# Side-chain substitutions in a minibinder against the glycine cleavage system H protein

An exposed β-strand poses two chemical problems for a binder: its backbone needs hydrogen-bond partners, and the nonpolar side chains around it need a complementary surface. Such a site was examined on the lipoyl-binding domain of the glycine cleavage system H protein from *Acinetobacter baylyi*.

Target sequence: LIVTGISDHAQDALGDLVYVEVPEVGSHMTAGTQAGVVESVKTASDIHAPVSGTVVEVNTALEDDPDFINDEPYGKGWIYKMK

Starting 94-residue minibinder: SHYYPVGDIRVKFEGITKEEVEELLKLFFKRVSEELKPYHFKMSQVLLKLADGEKVSKKEEKIFEESANKLMEDEKLRRETQFFINLFEYLKNR

Predicted structure:
Amino acid sequence: LIVTGISDHAQDALGDLVYVEVPEVGSHMTAGTQAGVVESVKTASDIHAPVSGTVVEVNTALEDDPDFINDEPYGKGWIYKMK
Amino acid sequence: SHYYPVGDIRVKFEGITKEEVEELLKLFFKRVSEELKPYHFKMSQVLLKLADGEKVSKKEEKIFEESANKLMEDEKLRRETQFFINLFEYLKNR
């Protein structure tokens, strides 16, 4: 099981996030293609899949609390899991 | 607790199985050019041995490194190759 998110450096560069588009559970991803979007007040950035595989879980808490990515990028700020 | 970088993405491995490693390698194979498939094969043999719980020799580590370096030469494969380099380190140290 592969848990993915963005790095602390990436969240800091983006600033406070206001929207996260997570992938759909069951989606097949090709490595390097868009898996989702993170959006701050400054900009939006695509989240690319690190490996080819299938999405098995998404972090639904990010719908209401996208700032979990800013506050805990390696904890509550996980975005999706794949295998 | 360890995370591994792939560009701006970070990944964490949780309970990864041999079957999951096999599937990941099959999907990667589909992206590898015919010229590079021998290196994917060599890399895969080492990874699958580790995924099965076996230790690998220094010679096998060198085979992995040389094969991964060859795959890294294809810019389109760079990030996914880095993912498998990270998986190699994870499996070696679990």
């Amino acid at each position: 099981l592969i848990v993915t998110g963005i790095s602390d450096h990436a969240q800091d560069a983006l600033g406070d996030l206001v929207y996260v588009e997570v992938p759909e559970v069951g989606s097949h991803m090709t490595a390097g293609t868009q898996a989702g979007v993170v959006e701050s007040v400054k900009t939006a950035s695509d989240i690319h899949a690190p490996v080819s595989g299938t999405v098995v879980e998404v972090n639904t808490a990010l719908e209401d609390d996208p700032d979990f990515i800013n506050d805990e990028p390696y904890g509550k700020g996980w975005i999706y899991k794949m295998k | 607790s360890h995370y591994y970088p792939v560009g701006d993405i970070r990944v964490k491995f949780e309970g990864i199985t041999k079957e999951e490693v096999e599937e990941l390698l099959k999907l990667f194979f589909k992206r590898v050019s015919e010229e590079l498939k021998p290196y994917h094969f060599k890399m895969s043999q080492v990874l699958l041995k580790l995924a099965d719980g076996e230790k690998v020799s220094k010679k096998e580590e060198k085979i992995f490194e040389e094969s991964a370096n060859k795959l890294m030469e294809d810019e389109k494969l760079r990030r996914e190759t880095q993912f498998f380099i990270n998986l190699f380190e994870y499996l070696k140290n679990r």

All structures and binding changes were predicted computationally, and none was confirmed by measurement.

Initially, binder strand 2 and the preceding loop paired with the backbone of target Leu1, Val3, Gly5 and Ser7. Side chains from the binder's strands and helices 1 and 4 covered target Ile2, Pro50 and Val51. Each trial made one substitution in the parent, the best design at that point. Residues below belong to the binder unless assigned to the target.

## Trial 1: Methionine in place of Arg79

Methionine in place of Arg79 shifted predicted binding favorably. On helix 4, arginine had only grazed target His48 and Pro50, whereas methionine packed against both, probably because a flexible, uncharged chain suited these rings. Arg10 also gained contact with target Ser7, and Phe83 with target Pro50. Met79 was carried forward.

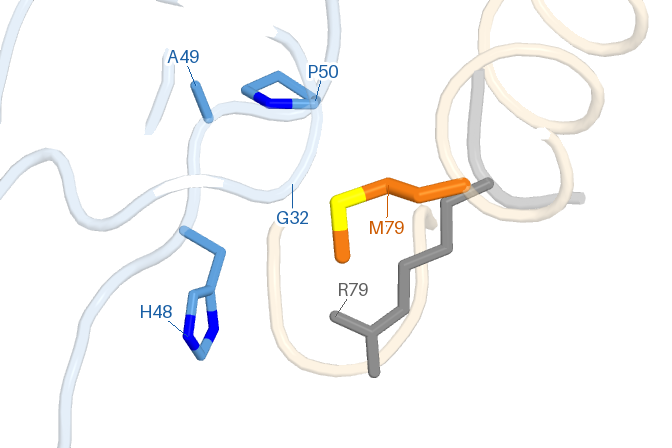
Methionine (orange) in place of Arg79 (gray), with target Gly32, His48, Ala49 and Pro50 (blue). Only one of the repeated predictions is pictured each time, with dashes for its possible hydrogen bonds; the discussion ignores those that don't recur across predictions.

## Trial 2: Valine in place of Met79

With valine in place of Met79, modelled binding was probably looser than the parent's. Valine touched target Gly32 and Pro50 but appeared too short to reach target His48. A new hydrogen bond from Glu80 to target Ser52 did not compensate.

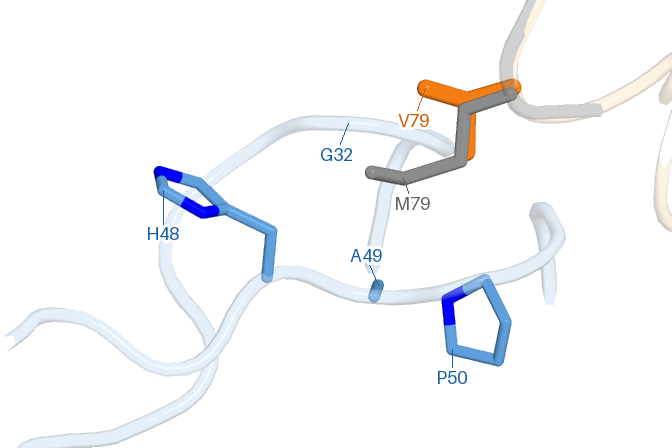
Valine in place of Met79, with target Gly32, His48, Ala49 and Pro50.

## Trial 3: Tyrosine in place of Met79

For tyrosine in place of Met79, the prediction was strongly unfavorable. The ring met target Pro50 but lost target His48. Size alone therefore seemed insufficient, and methionine's flexibility may have let it fit both residues.

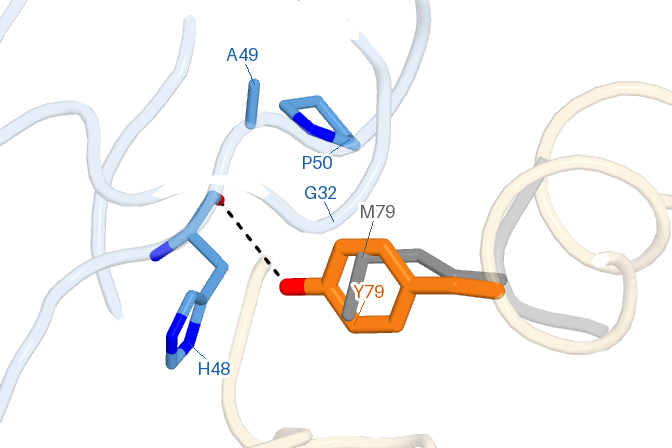
Tyrosine in place of Met79, with target Gly32, His48, Ala49 and Pro50.

## Trial 4: Isoleucine in place of Tyr3

The variant with isoleucine in place of Tyr3 was expected to bind far less tightly than the parent. The loop tyrosine had rested against target Tyr74, while isoleucine found no lasting contact, and Phe83 lost target Pro50. Ring-to-ring packing may have anchored this loop.

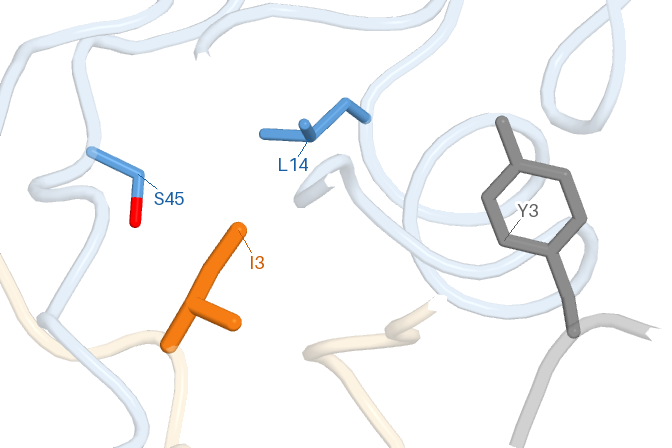
Isoleucine in place of Tyr3, with the old binder overlaid on the new pose and target Leu14 and Ser45 drawn.

## Trial 5: Valine in place of Arg31

Valine in place of Arg31 shifted computed binding sharply for the worse. From helix 1, arginine had only brushed target Thr30, Ala31 and Ser52, and valine made no persistent contact. Such marginal contacts did not explain so large a loss.

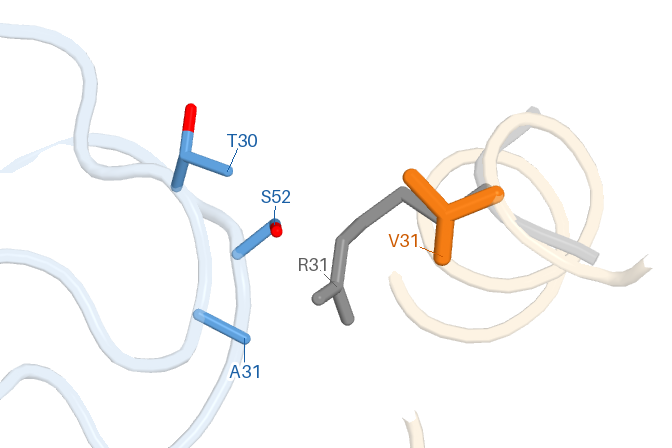
Valine in place of Arg31, with target Thr30, Ala31 and Ser52.

## Trial 6: Methionine in place of Val11

With methionine in place of Val11, predicted binding was probably much looser. Both strand 2 side chains contacted target Ile2 and Pro50, but Ile9 and Phe83 now lost target Pro50, and Leu24 lost target Ile2. The longer chain may have crowded its neighbors off the patch.

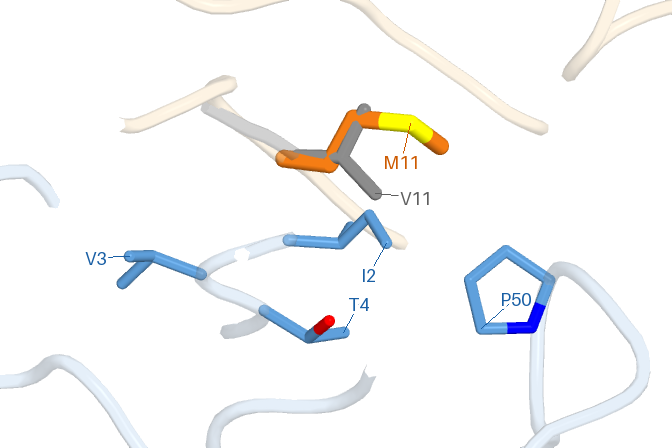
Methionine in place of Val11, with target Ile2, Val3, Thr4 and Pro50.

## Trial 7: Phenylalanine in place of Tyr3

Phenylalanine in place of Tyr3 had essentially no predicted effect. Packing against target Tyr74 persisted, which, together with the isoleucine result, suggested that the ring mattered more than the hydroxyl. The parent kept Tyr3.

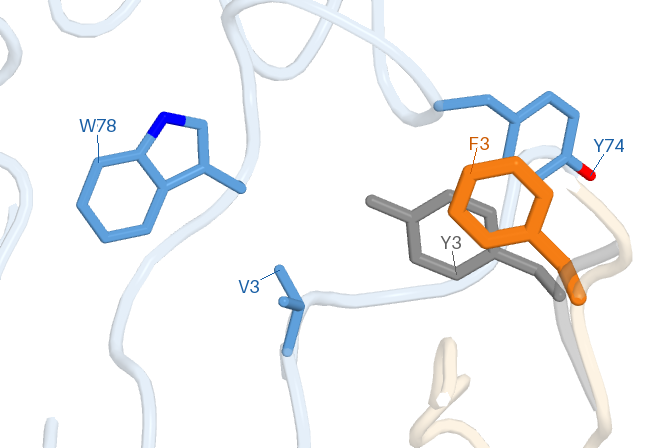
Phenylalanine in place of Tyr3, with target Val3, Tyr74 and Trp78.

## Trial 8: Isoleucine in place of Glu14

The variant with isoleucine in place of Glu14 was expected to bind much more weakly. This strand 2 position retained both its backbone hydrogen bond with target Leu1 and its packing against target Val3, so the contacts left the result unexplained.

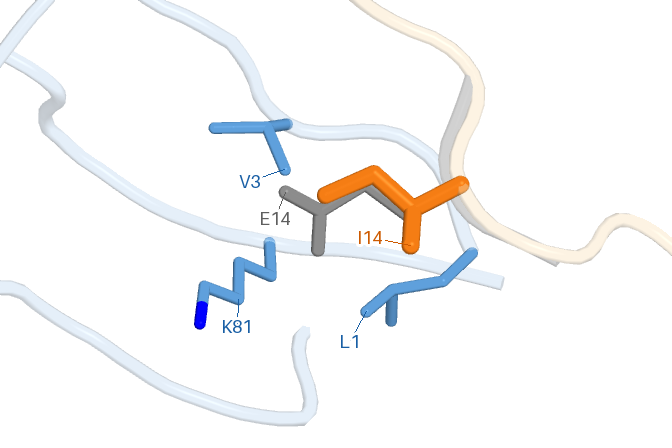
Isoleucine in place of Glu14, with target Leu1, Val3 and Lys81.

## Trial 9: Aspartate in place of Leu27

Aspartate in place of Leu27, on helix 1, shifted predicted binding unfavorably. It stayed against target Ser52 and hydrogen-bonded to target His28, while Arg31 and Glu80 gained hydrogen bonds to target Ser52. However, Phe83 lost target Pro50. That loss and the cost of desolvating a carboxylate may have outweighed the new bonds.

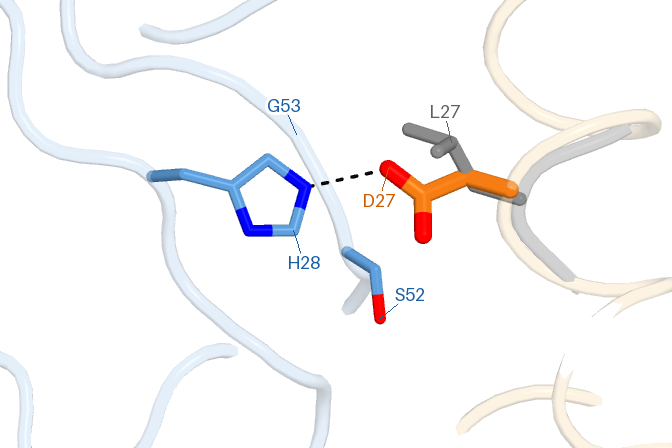
Aspartate in place of Leu27, with target His28, Ser52 and Gly53.

## Trial 10: Tryptophan in place of Leu24

With tryptophan in place of Leu24, modelled binding was probably tighter. This helix 1 position kept target Ile2 and Val51 and now reached target Lys83, while Arg10 gained a hydrogen bond to the backbone of target Val3. The indole's broader coverage plausibly helped offset two losses: the Glu80 hydrogen bond to the target Ser52 backbone, and Phe84 packing against target Val51. Trp24 joined Met79 in the parent.

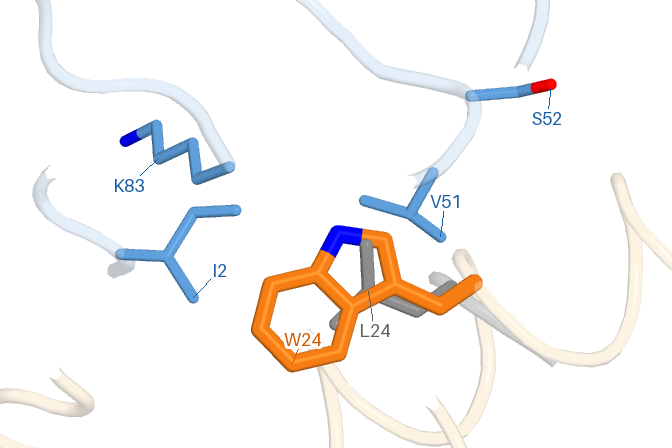
Tryptophan in place of Leu24, with target Ile2, Val51, Ser52 and Lys83.

## Trial 11: Methionine in place of Phe83

For methionine in place of Phe83, on helix 4, the prediction was unfavorable. Methionine still touched target Ile2, Pro50 and Val51, but perhaps less snugly than a rigid ring. Asp8 gained a hydrogen bond with target Ser7 and Ile9 reached target Thr4, whereas Val6 lost target Pro50 and Arg10 lost target Val3 and Trp78.

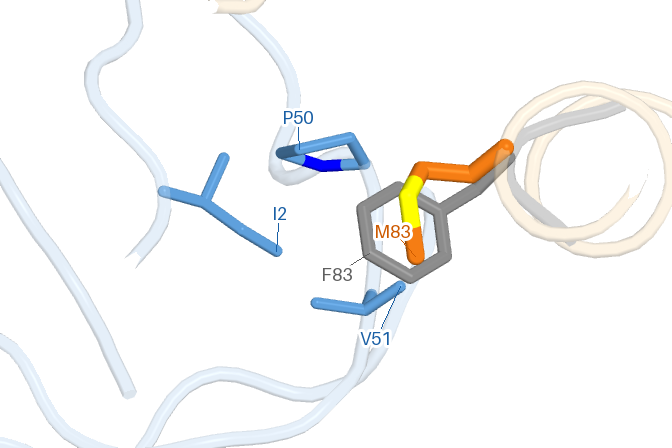
Methionine in place of Phe83, with target Ile2, Pro50 and Val51.

## Trial 12: Arginine in place of Phe13

The variant with arginine in place of Phe13 was expected to bind far less tightly. Phenylalanine had lain against target Ile2 from strand 2. The variant could not be placed reliably on the target, so its contacts were unknown, but a charge probably suited this nonpolar spot poorly.

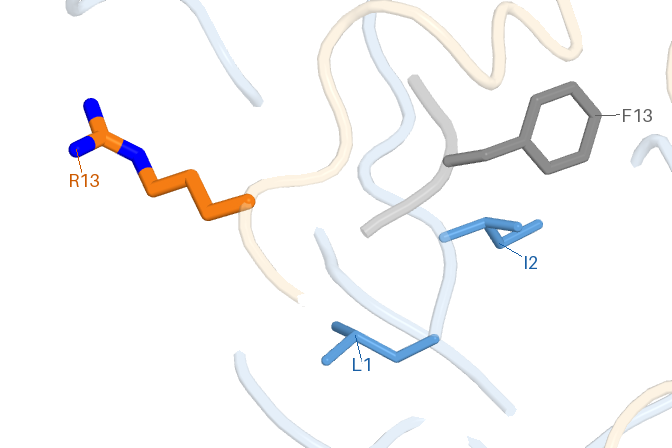
Arginine in place of Phe13, overlaid on the parent's pose, with target Leu1 and Ile2.

## Trial 13: Tyrosine in place of Ile16

Tyrosine in place of Ile16 caused a large unfavorable shift in computed binding. This loop position traded packing against target Leu1 for a hydrogen bond to its backbone, and Arg10 lost target Val3 and Trp78. The polar bond was apparently a poor exchange.

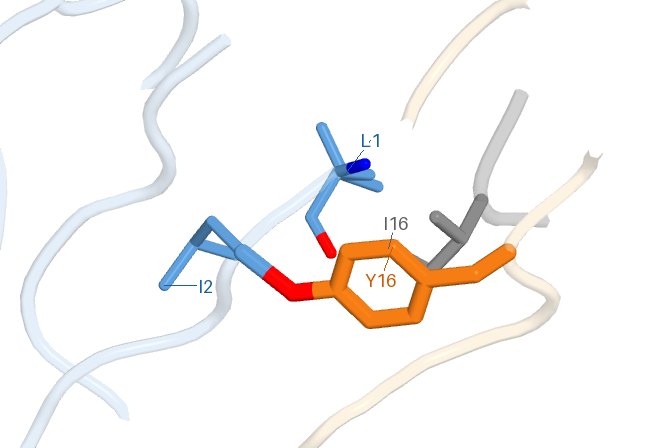
Tyrosine in place of Ile16, with target Leu1 and Ile2.

## Trial 14: Arginine in place of Val11

With arginine in place of Val11, predicted binding was probably far looser, and no dependable bound arrangement emerged. Valine had sat against target Ile2 and Pro50, where arginine would presumably add both excess length and a buried charge.

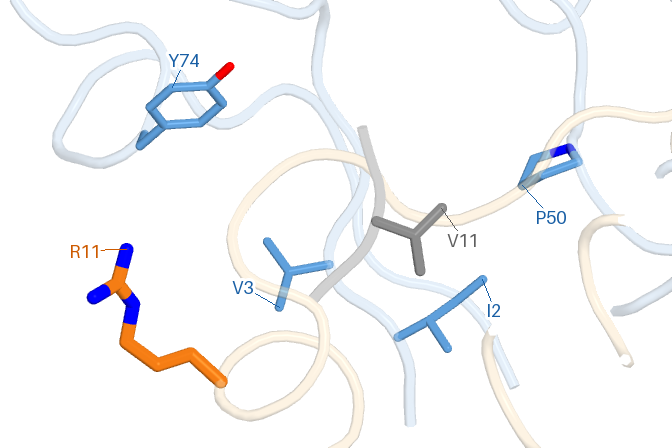
Arginine in place of Val11, overlaid on the parent's pose, with target Ile2, Val3, Pro50 and Tyr74.

## Trial 15: Methionine in place of Val11, alongside Trp24

Methionine in place of Val11, now in the Trp24 parent, was predicted to be unfavorable. Methionine kept target Ile2, but it and Phe83 both lost target Pro50. Lys12 gained packing against target Val3, while Arg10 lost its hydrogen bond there. The penalty was milder than in trial 6 but again suggested limited room.

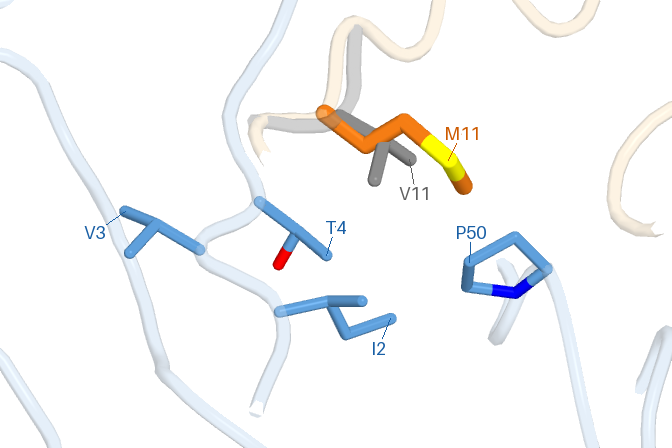
Methionine in place of Val11, with target Ile2, Val3, Thr4 and Pro50.

## Trial 16: Tryptophan in place of Arg10

The variant with tryptophan in place of Arg10 was expected to bind more tightly. Like arginine, this strand 2 tryptophan packed against target Gly5, Ile6, Tyr74 and Trp78 and hydrogen-bonded to the backbones of target Gly5 and Pro73. It gave up contact with target Ser7 and the hydrogen bond to target Val3, but added packing against target Val3, Thr4 and Pro73 and hydrogen bonds with target Thr4 and Ile6.

The broad indole probably filled this largely nonpolar surface better while still serving its backbone. Asp8 also gained a hydrogen bond with target Ser7, and Arg31 settled against target Ala31. Trp10 was retained.

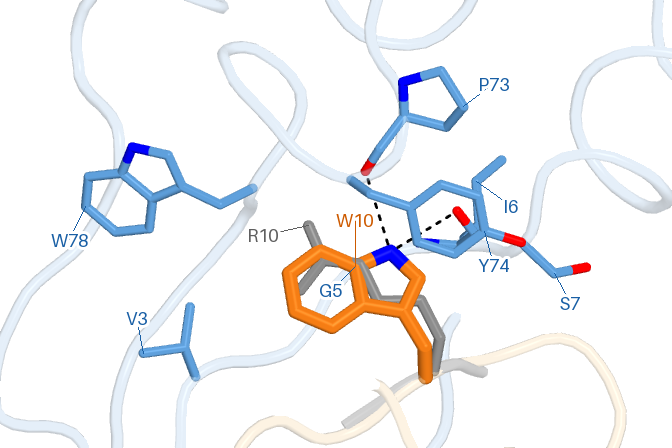
Tryptophan in place of Arg10, with target Val3, Gly5, Ile6, Ser7, Pro73, Tyr74 and Trp78.

## The design with Trp10, Trp24 and Met79

The best design overall carried these three substitutions. Its interface was modelled with confidence, and its predicted binding was far better than that of the starting design.

Final sequence: SHYYPVGDIWVKFEGITKEEVEEWLKLFFKRVSEELKPYHFKMSQVLLKLADGEKVSKKEEKIFEESANKLMEDEKLRMETQFFINLFEYLKNR

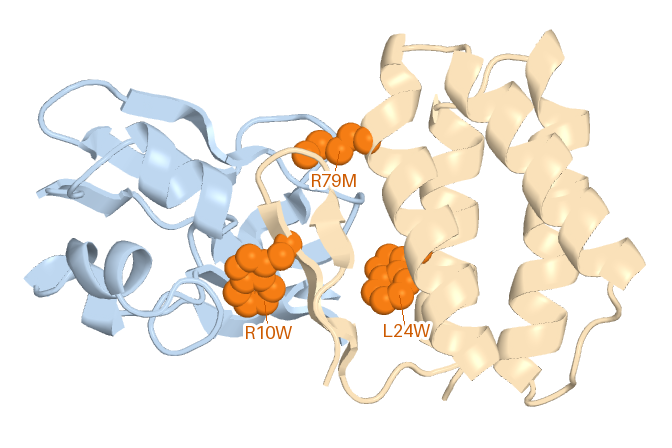
The final complex, with the target pale blue, the binder pale orange and the substituted side chains as orange spheres.

The predictions favored a binder that paired its backbone with target Leu1, Val3, Gly5 and Ser7 and flanked that pairing with fitted nonpolar side chains. Around target Tyr74, this meant tryptophan at position 10 and an aromatic ring at position 3. Over target Ile2, Pro50 and Val51, it meant compact Val11 among the aromatic Phe13, Trp24 and Phe83. Flexible Met79 spanned target His48 to Pro50, and aliphatic Ile16 covered target Leu1.

The predictions disfavored arginine at positions 11 and 13, a longer chain at 11, loss of the ring at 3 or 83, and valine or tyrosine at 79. Added hydrogen bonds did not rescue Tyr16 or Asp27. Nonpolar character was not favored everywhere, however: Glu14 and Arg31 were strongly preferred to isoleucine and valine, respectively, for reasons their contacts did not reveal.